# Side chains at a nanobody interface with HypA

The starting design is a 121-residue nanobody modelled against the bacterial hydrogenase maturation factor HypA. Nothing here is measured in a laboratory: the structures and the effects of substitutions are all computed.

Target sequence: MHEVSIAMGLIKMLEDETKKHGASRVTQVNVRIGELSACVPDSLQFAFEVATEGTVAQGAELNIEVVPAKGRCGGCDIEFHVEDAIFLCPQCNQIVSEIISGRELELTNFEAE

Starting binder: QVQLVESGGGLVQAGGSLRLSCAASGFRFSTKWMHWYRQAPGKEREWVAAISGGGGSTHYADSVKGRFTISRDNAKNTVYLQMNSLKPEDTAVYYCNVKLLYLDGPSEDYWGQGTQVTVSA

Predicted structure:
């Protein structure tokens, strides 16, 4: 499952980063997940809770920011929300090639002690 | 293109103070852990301090605890290192660092050019 692989990778990153700081326990984890990433927030939340057992992130709060999918129509000079991965400008019905947000998969920050 | 530019280094007598600045651009500064490292002549680069994106968590190497303070101004995209009670052993080139962490690809590690701090006895 895609979310399980993401959760395991996230925990590996947290282990590596906490070693650098000399920290032993992660208390909060903040991630940004774009609507176009194919990552389901509830599935990621569950996978994280399961995967953290026995790690530096056990019991940590996972906070997920869902980033809207937005496109830009150069012809109409507007930005719009992309519905259901359909990249059509709502003003001119032209196919949009510029995606300005929605593909994020980032560990934004974390808190550790 | 990520850019980190350190400033504020110089020559200071032991017991003195300096404030380093690192101006950042090319990434979402306000959400990222920022770090200071230093490298003395003939030694490996060593970690000095870290601060979380919101500034709520700070961490320090044992050798600088109580003397150095890391802070940030997210409106100015700048991280600071206030160095008090400086000792000759604090002499080093100080580097600002950010690591961009991606869940679907390799991390990206960025460094500034460094600023020289020299503490005279």
């Amino acid at each position: 499952m895609h979310e399980v692989s993401i959760a395991m990778g996230l925990i590996k990153m947290l282990e590596d980063e906490t070693k650098k700081h000399g920290a032993s326990r992660v208390t909060q984890v903040n991630v940004r997940i774009g609507e176009l990433s194919a990552c389901v927030p509830d599935s990621l939340q569950f996978a994280f809770e399961v995967a953290t057992e026995g790690t530096v992130a056990q019991g940590a709060e996972l906070n997920i920011e869902v980033v809207p999918a937005k496109g830009r129509c150069g012809g109409c000079d507007i930005e719009f929300h992309v519905e259901d991965a359909i990249f059509l400008c709502p003003q001119c019905n032209q196919i949009v090639s510029e995606i300005i947000s929605g593909r994020e998969l980032e560990l934004t920050n974390f808190e550790a002690e | 293109q990520v850019q980190l530019v350190e400033s504020g280094g110089g020559l200071v007598q032991a017991g003195g103070s300096l404030r380093l600045s690192c101006a950042a651009s090319g990434f979402r500064f306000s959400t990222k852990w920022m770090h200071w490292y230093r490298q003395a002549p003939g030694k490996e680069r060593e970690w000095v301090a870290a601060i979380s994106g919101g500034g709520g968590s700070t961490h320090y190497a044992d050798s600088v605890k109580g003397r150095f303070t890391i802070s940030r101004d997210n409106a100015k995209n700048t991280v600071y290192l206030q160095m008090n009670s400086l000792k000759p052993e604090d002499t080093a080139v100080y580097y600002c660092n950010v690591k961009l962490l991606y869940l679907d690809g390799p991390s990206e590690d960025y460094w500034g050019q460094g600023t020289q701090v020299t503490v005279s006895a």

Numbering is sequential along each chain and follows no antibody scheme. The nanobody's three binding loops, CDR1 to CDR3, sit across a helical surface and a strand of HypA. In CDR3, Leu101 and Leu103 pair their backbones with the strand while their side chains reach helical residues, including the target's Met13. The binder's Trp33, His35 and Trp47 gather around the target's His21, and CDR2 lies near the end of the strand.

Each variant carries one substitution and is compared with the parent sequence, the best design up to that point.

## CDR2 near the end of the strand

S57G removes the binder side chain that hydrogen-bonds to the target's Glu111. Taken on its own, it appears binding-neutral in the prediction, and the parent stays. Gly57 only grazes Glu111, and the binder's Thr31 stops packing on the target's Thr108. The serine hydroxyl seems dispensable in this background.

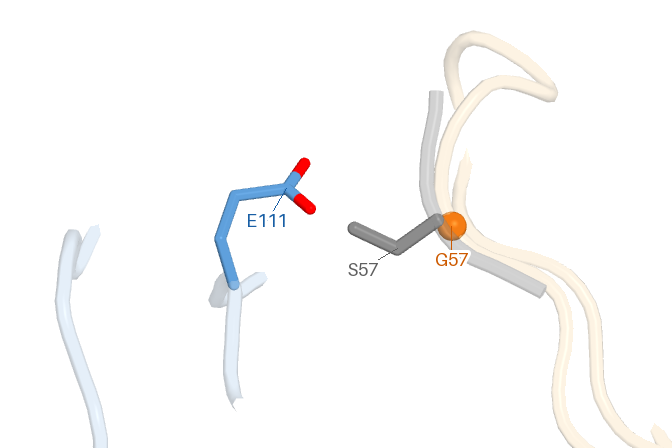
S57G beside the target's Glu111, with the old side chain in gray, the new one in orange and target residues in blue. Throughout, dashed lines are the polar contacts of just the one model drawn; only those that persist from model to model count as bonds in the text.

T58I changes a binder residue with no lasting target contact. With this substitution, predicted affinity rises, and the variant becomes the parent. Ile58 makes no lasting contact either, so the effect is probably indirect, perhaps through the set of the loop. The binder's Gly53 and Ser57 gain backbone hydrogen bonds to the target's Asn109 and Glu111, respectively, and Ser57 packs on Glu111, although Thr31 loses its packing on the target's Thr108.

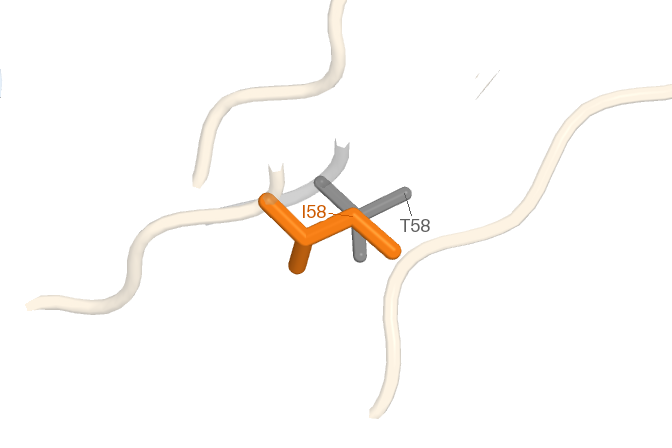
T58I, with no target residue close enough to be drawn.

## The helical surface

The binder's Leu101 packs on the target's Met13, Glu17 and Leu107 and shares a backbone hydrogen bond with Leu107. L101W, placed in the parent, seems inconsequential for predicted binding and is not kept. Tryptophan preserves these contacts and also reaches the target's Phe110. There seems to be room for a larger hydrophobic group, but little reward for it.

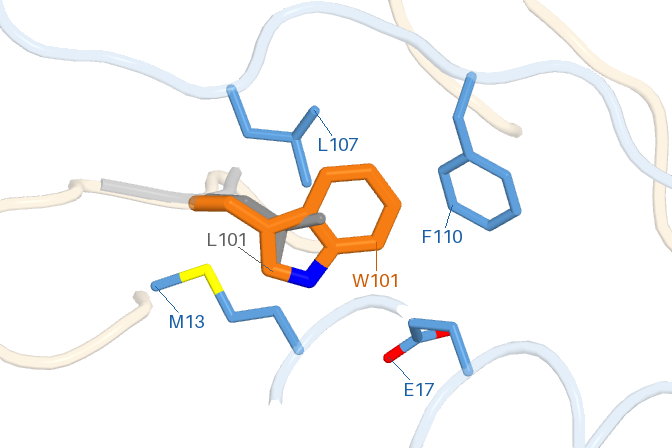
L101W among the target's Met13, Glu17, Leu107 and Phe110.

L101V shortens the same leucine. The modelled interface is plausibly less stable, and leucine stays. The variant has no reliably predicted binding arrangement. Valine may be too short to span the gap between strand and helix, which leucine and tryptophan both bridge.

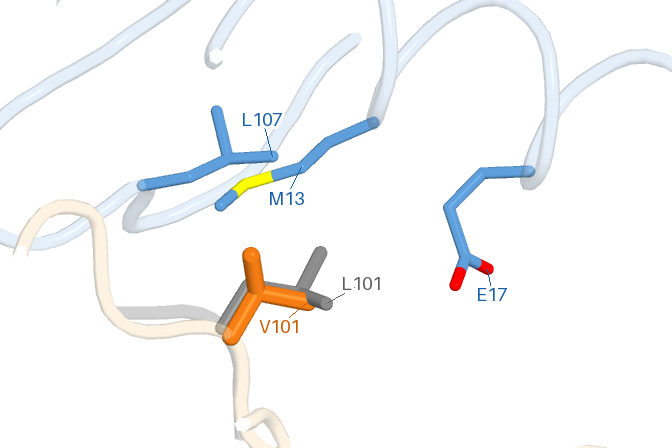
L101V with the target's Met13, Glu17 and Leu107.

A50M replaces a binder methyl group that rests on the target's His21. It seems to diminish predicted affinity sharply and is discarded. The binder can no longer be placed with confidence. Several of its side chains already surround His21, so methionine probably lacks room.

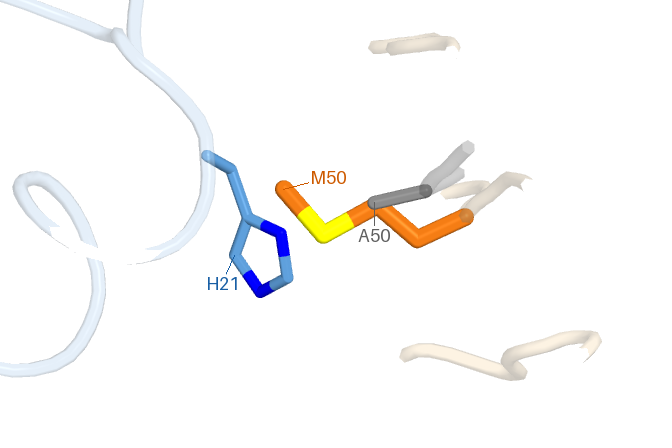
A50M beside the target's His21.

## CDR1 and CDR2 along the strand

T31S removes a methyl group from a CDR1 residue that only brushes the target's Thr108 and Asn109. On its own, it appears to favor binding in the model, and it is carried forward alongside Ile58. Ser31 touches the same residues just as lightly, so the contacts do not explain the gain.

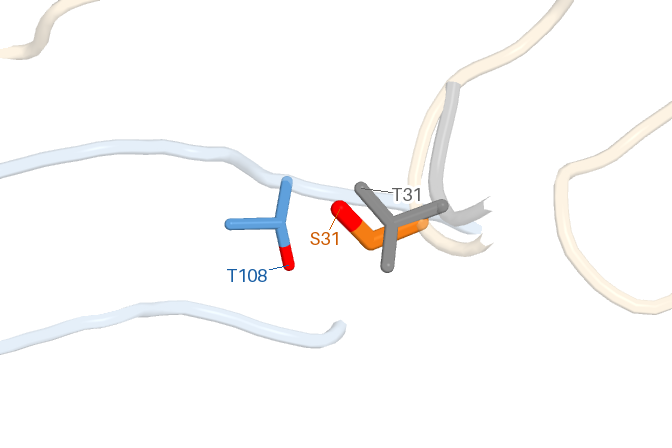
T31S near the target's Thr108.

In the current parent, Ser57 packs on the target's Glu111, hydrogen-bonds to it through both backbone and side chain, and bonds to the backbone of Ala112. With S57Y, predicted affinity falls steeply, so serine remains. Tyrosine keeps the packing and a side-chain bond to Glu111 but loses the other bonds. The binder's Ser52, Gly53 and His59 also lose contacts with the target's Glu111, Asn109 and Glu113, respectively. The ring probably pushes CDR2 away from the strand.

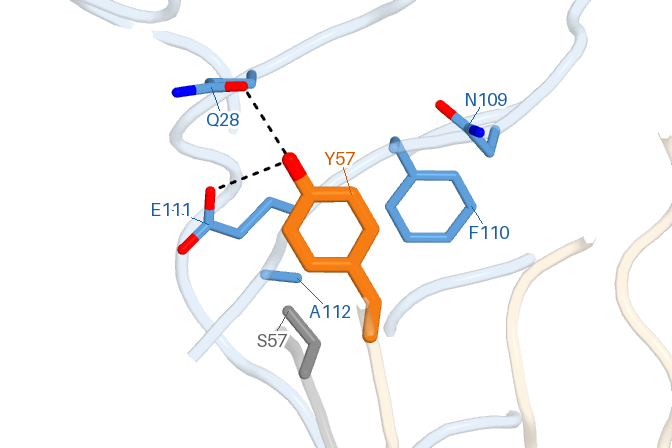
S57Y with the target's Gln28 and residues Asn109 to Ala112.

G53I adds a branched side chain where the binder's backbone hydrogen-bonds to the target's Asn109. In the parent, it seems strongly unfavorable to predicted binding and is dropped. No dependable complex emerges. This close approach may need glycine's small size or its unusual backbone freedom.

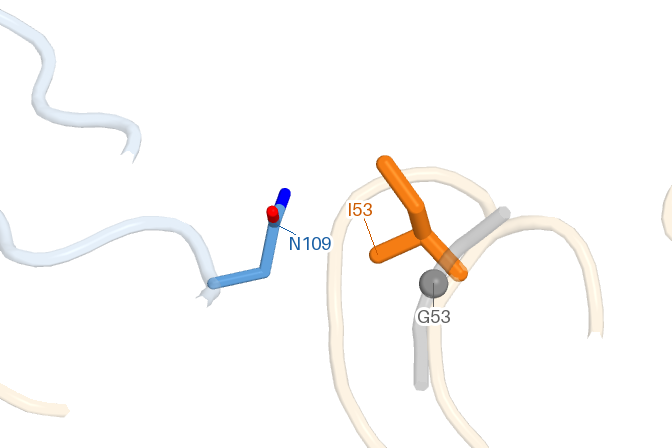
G53I beside the target's Asn109.

## Around the rim and the central histidine

D104M replaces a CDR3 aspartate that packs on the target's Leu105. The predicted interface is plausibly less stable, and aspartate stays. Methionine packs on Leu105 too, leaving the loss unexplained by contacts. Aspartate's charge may suit the target's nearby Arg103, though no salt bridge is seen.

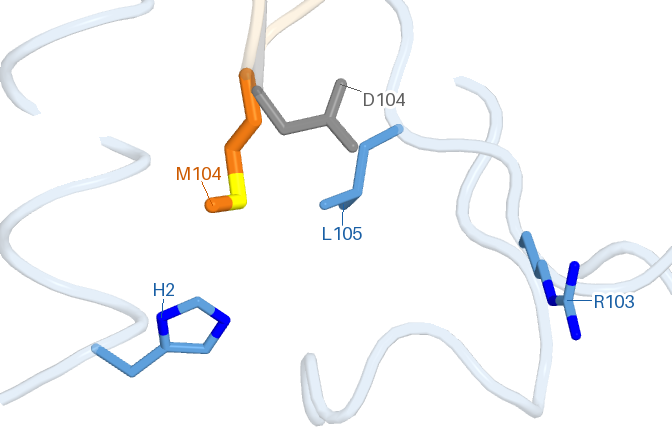
D104M with the target's His2, Arg103 and Leu105.

S31I enlarges the binder serine that lightly touches the target's Thr108 and Asn109. It seems to diminish computed affinity and is not adopted. Ile31 packs on Thr108 and gains a backbone hydrogen bond to Asn109, but the binder's Gly53 loses its own bond to Asn109, and its Arg28 no longer packs on the target's Arg32. Since threonine also fares worse than serine, branching next to the backbone may fit poorly here.

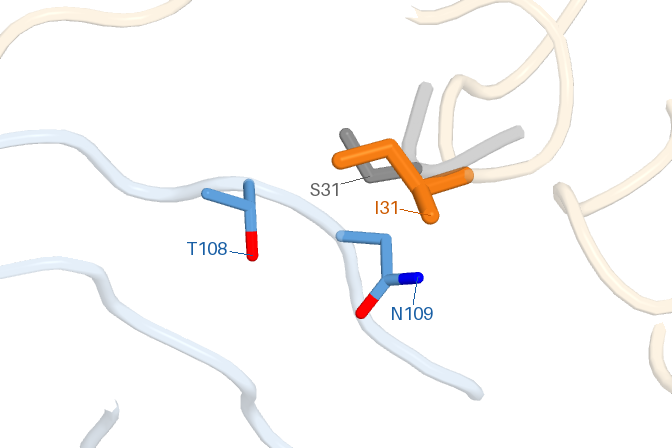
S31I beside the target's Thr108 and Asn109.

A50P alters the binder alanine that lies against the target's His21. Taken alone, it appears to disfavor predicted binding, and alanine remains. Proline still packs on His21, and the binder's His35 gains a hydrogen bond to it, so the contacts do not account for the decline. Proline lacks a backbone NH and may disturb the nanobody's own strand.

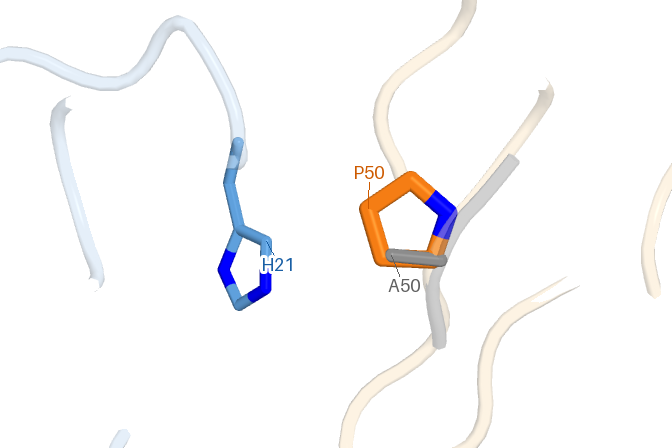
A50P beside the target's His21.

## Strand contacts from CDR2 and CDR3

S57R puts a long, positive side chain in place of the serine bonded to the target's Glu111 and Ala112. Predicted affinity drops heavily, and the parent is unchanged. The model finds no convincing placement for the binder. Although the target's Glu111 and Glu113 offer opposite charges, arginine is probably too large, as tyrosine seems to be.

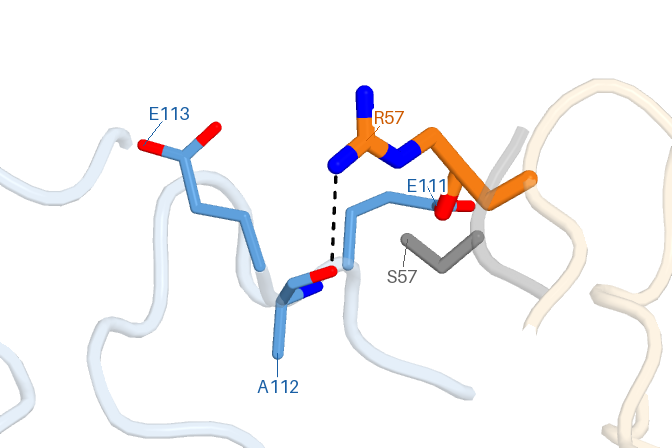
S57R with the target's Glu111, Ala112 and Glu113.

S52G removes another binder hydroxyl that hydrogen-bonds to the target's Glu111. In the parent, it seems highly unfavorable to modelled binding and is set aside. Gly52 has no stable target contact. The binder's Ser57 loses its backbone bond to Glu111 and its bond to Ala112, and Leu101 leaves the target's Met13. The binder's Lys32 gains a salt bridge to the target's Glu106 and Trp33 packs on Asn109, without compensating. Ser52 probably helps hold CDR2 in position.

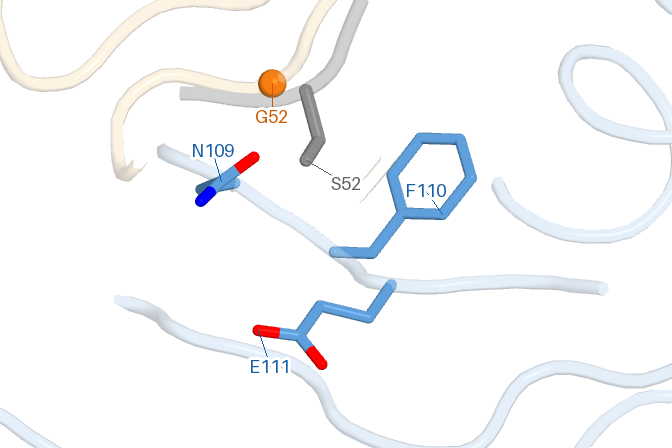
S52G with the target's Asn109, Phe110 and Glu111.

The binder's Leu103 packs on the target's Leu10, Met13, Leu105 and Glu106 and pairs its backbone with Leu105. After L103S, the predicted interface is plausibly far less stable, so leucine stays. No trustworthy binding arrangement remains. A small polar group would leave this largely hydrophobic patch unfilled, probably removing an anchor for CDR3.

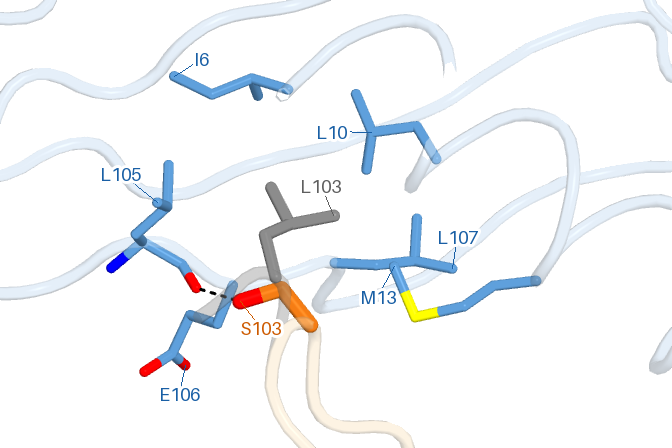
L103S among the target's Ile6, Leu10, Met13, Leu105, Glu106 and Leu107.

S57N offers a slightly larger polar group in place of the serine that engages the target's Glu111 and Ala112. It seems to diminish predicted affinity and is not retained. Asparagine packs on and hydrogen-bonds to Glu111, but the backbone bond and the Ala112 bond disappear. The binder's Gly53 loses its bond to the target's Asn109, and Arg28 loses a salt bridge to the target's Glu65. With glycine tolerated earlier and all three larger residues disfavored, size appears to be the main limit.

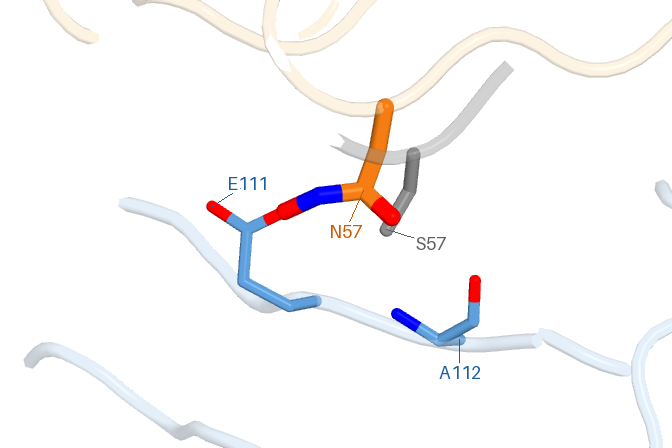
S57N beside the target's Glu111 and Ala112.

S52F swaps the binder hydroxyl bonded to the target's Glu111 for an aromatic ring. On its own, it appears to disfavor binding strongly in the prediction, and serine is kept. The complex cannot be modelled confidently. Neither phenylalanine nor glycine supplies the side-chain hydrogen bond, and the ring may also crowd the strand.

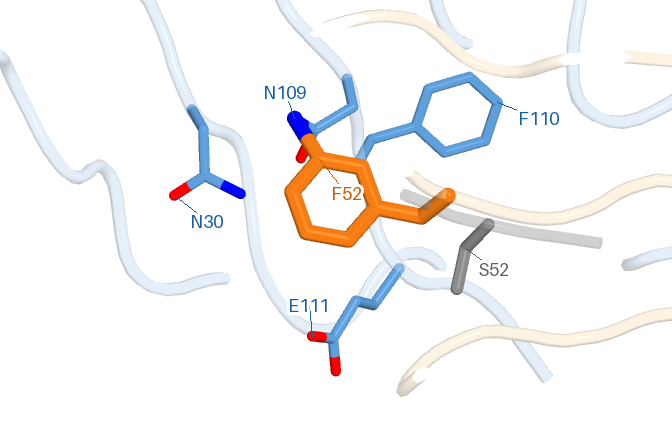
S52F with the target's Asn30, Asn109, Phe110 and Glu111.

## Loop positions near Asn109 and Glu111

G54Q adds a side chain to a CDR2 glycine that skims the target's Asn109 and Glu111. Expected affinity falls, and the parent stands. Gln54 forms no persistent target contact. The cost may lie in the loop's shape, since glycine allows turns that other residues adopt less easily.

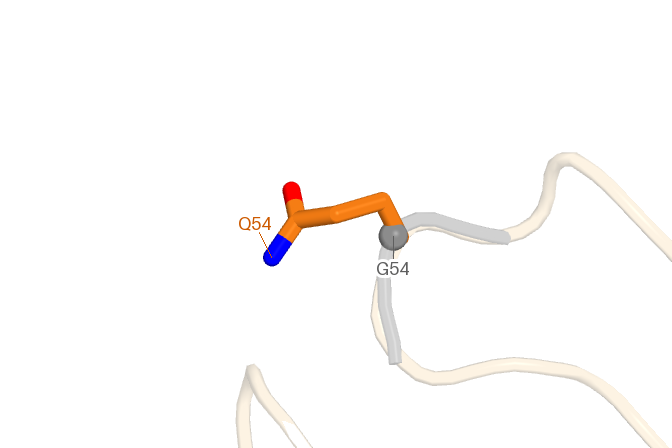
G54Q, with no target residue near enough to be drawn.

S31D introduces a negative charge at the binder serine that brushes the target's Thr108 and Asn109. In the parent, it seems strongly favorable to predicted binding, and the variant becomes the new parent. Asp31 packs on Thr108 and forms a backbone-to-backbone hydrogen bond with Asn109. Isoleucine made similar contacts and fared worse, so contact alone is not enough. Aspartate may let CDR1 settle on the strand without displacing CDR2, and its charge may suit the target's nearby Arg32, although no salt bridge is seen.

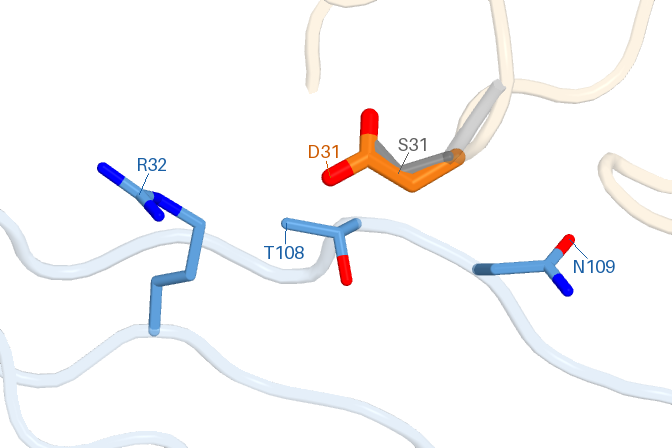
S31D with the target's Arg32, Thr108 and Asn109.

S57R is now tried in the Asp31 parent, where Ser57 still bonds to the target's Glu111 and Ala112. The modelled interface is plausibly much less stable, and serine stays. Again the binder has no reliable placement, suggesting that the change in CDR1 does nothing to relieve crowding in CDR2.

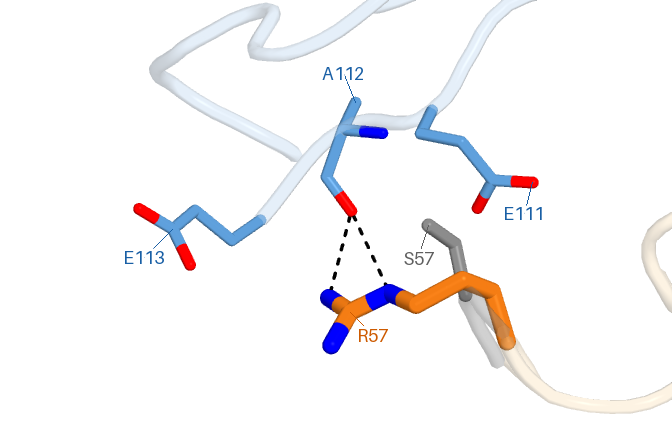
S57R in the Asp31 parent, with the target's Glu111, Ala112 and Glu113.

## What HypA favors in a binder

The best design differs from the start by T58I and T31D, the latter reached through serine. Its interface is confidently modelled, and its predicted binding is far better than that of the starting design.

Final binder: QVQLVESGGGLVQAGGSLRLSCAASGFRFSDKWMHWYRQAPGKEREWVAAISGGGGSIHYADSVKGRFTISRDNAKNTVYLQMNSLKPEDTAVYYCNVKLLYLDGPSEDYWGQGTQVTVSA

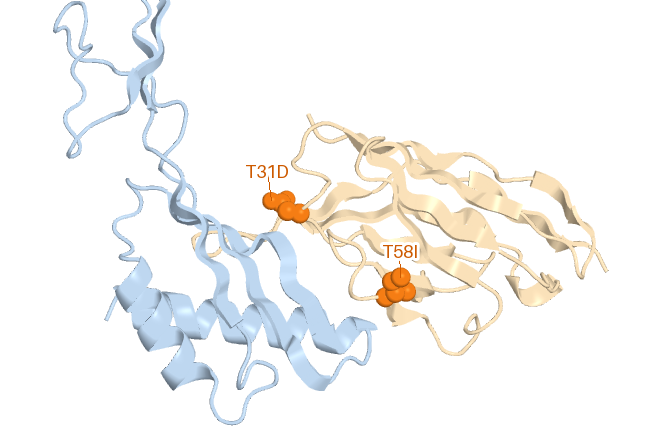
The final complex, with HypA in pale blue, the binder in pale orange and the side chains that differ from the start as orange spheres.

The predictions favor a binder that follows the target from Leu105 to Ala112 with backbone hydrogen bonds while covering the adjacent helical surface. In CDR3, they favor leucine at 103, a hydrophobic residue with at least leucine's reach at 101, and aspartate over methionine at 104. Around the target's His21, alanine is preferred at binder position 50, beside Trp33, His35, Trp47 and His59. Those four are untested, as are the binder's Lys99 and Arg28, which form salt bridges to the target's Glu17 and Glu65.

Along the strand, the predictions favor aspartate at binder position 31, serine at 52, glycine at 53 and 54, and a residue no larger than serine at 57. Isoleucine at 58 appears to help without touching the target. They disfavor shortening either CDR3 leucine, placing methionine or proline at 50 or isoleucine at 31, and adding bulk where CDR2 meets the strand, even when the new charge complements the target.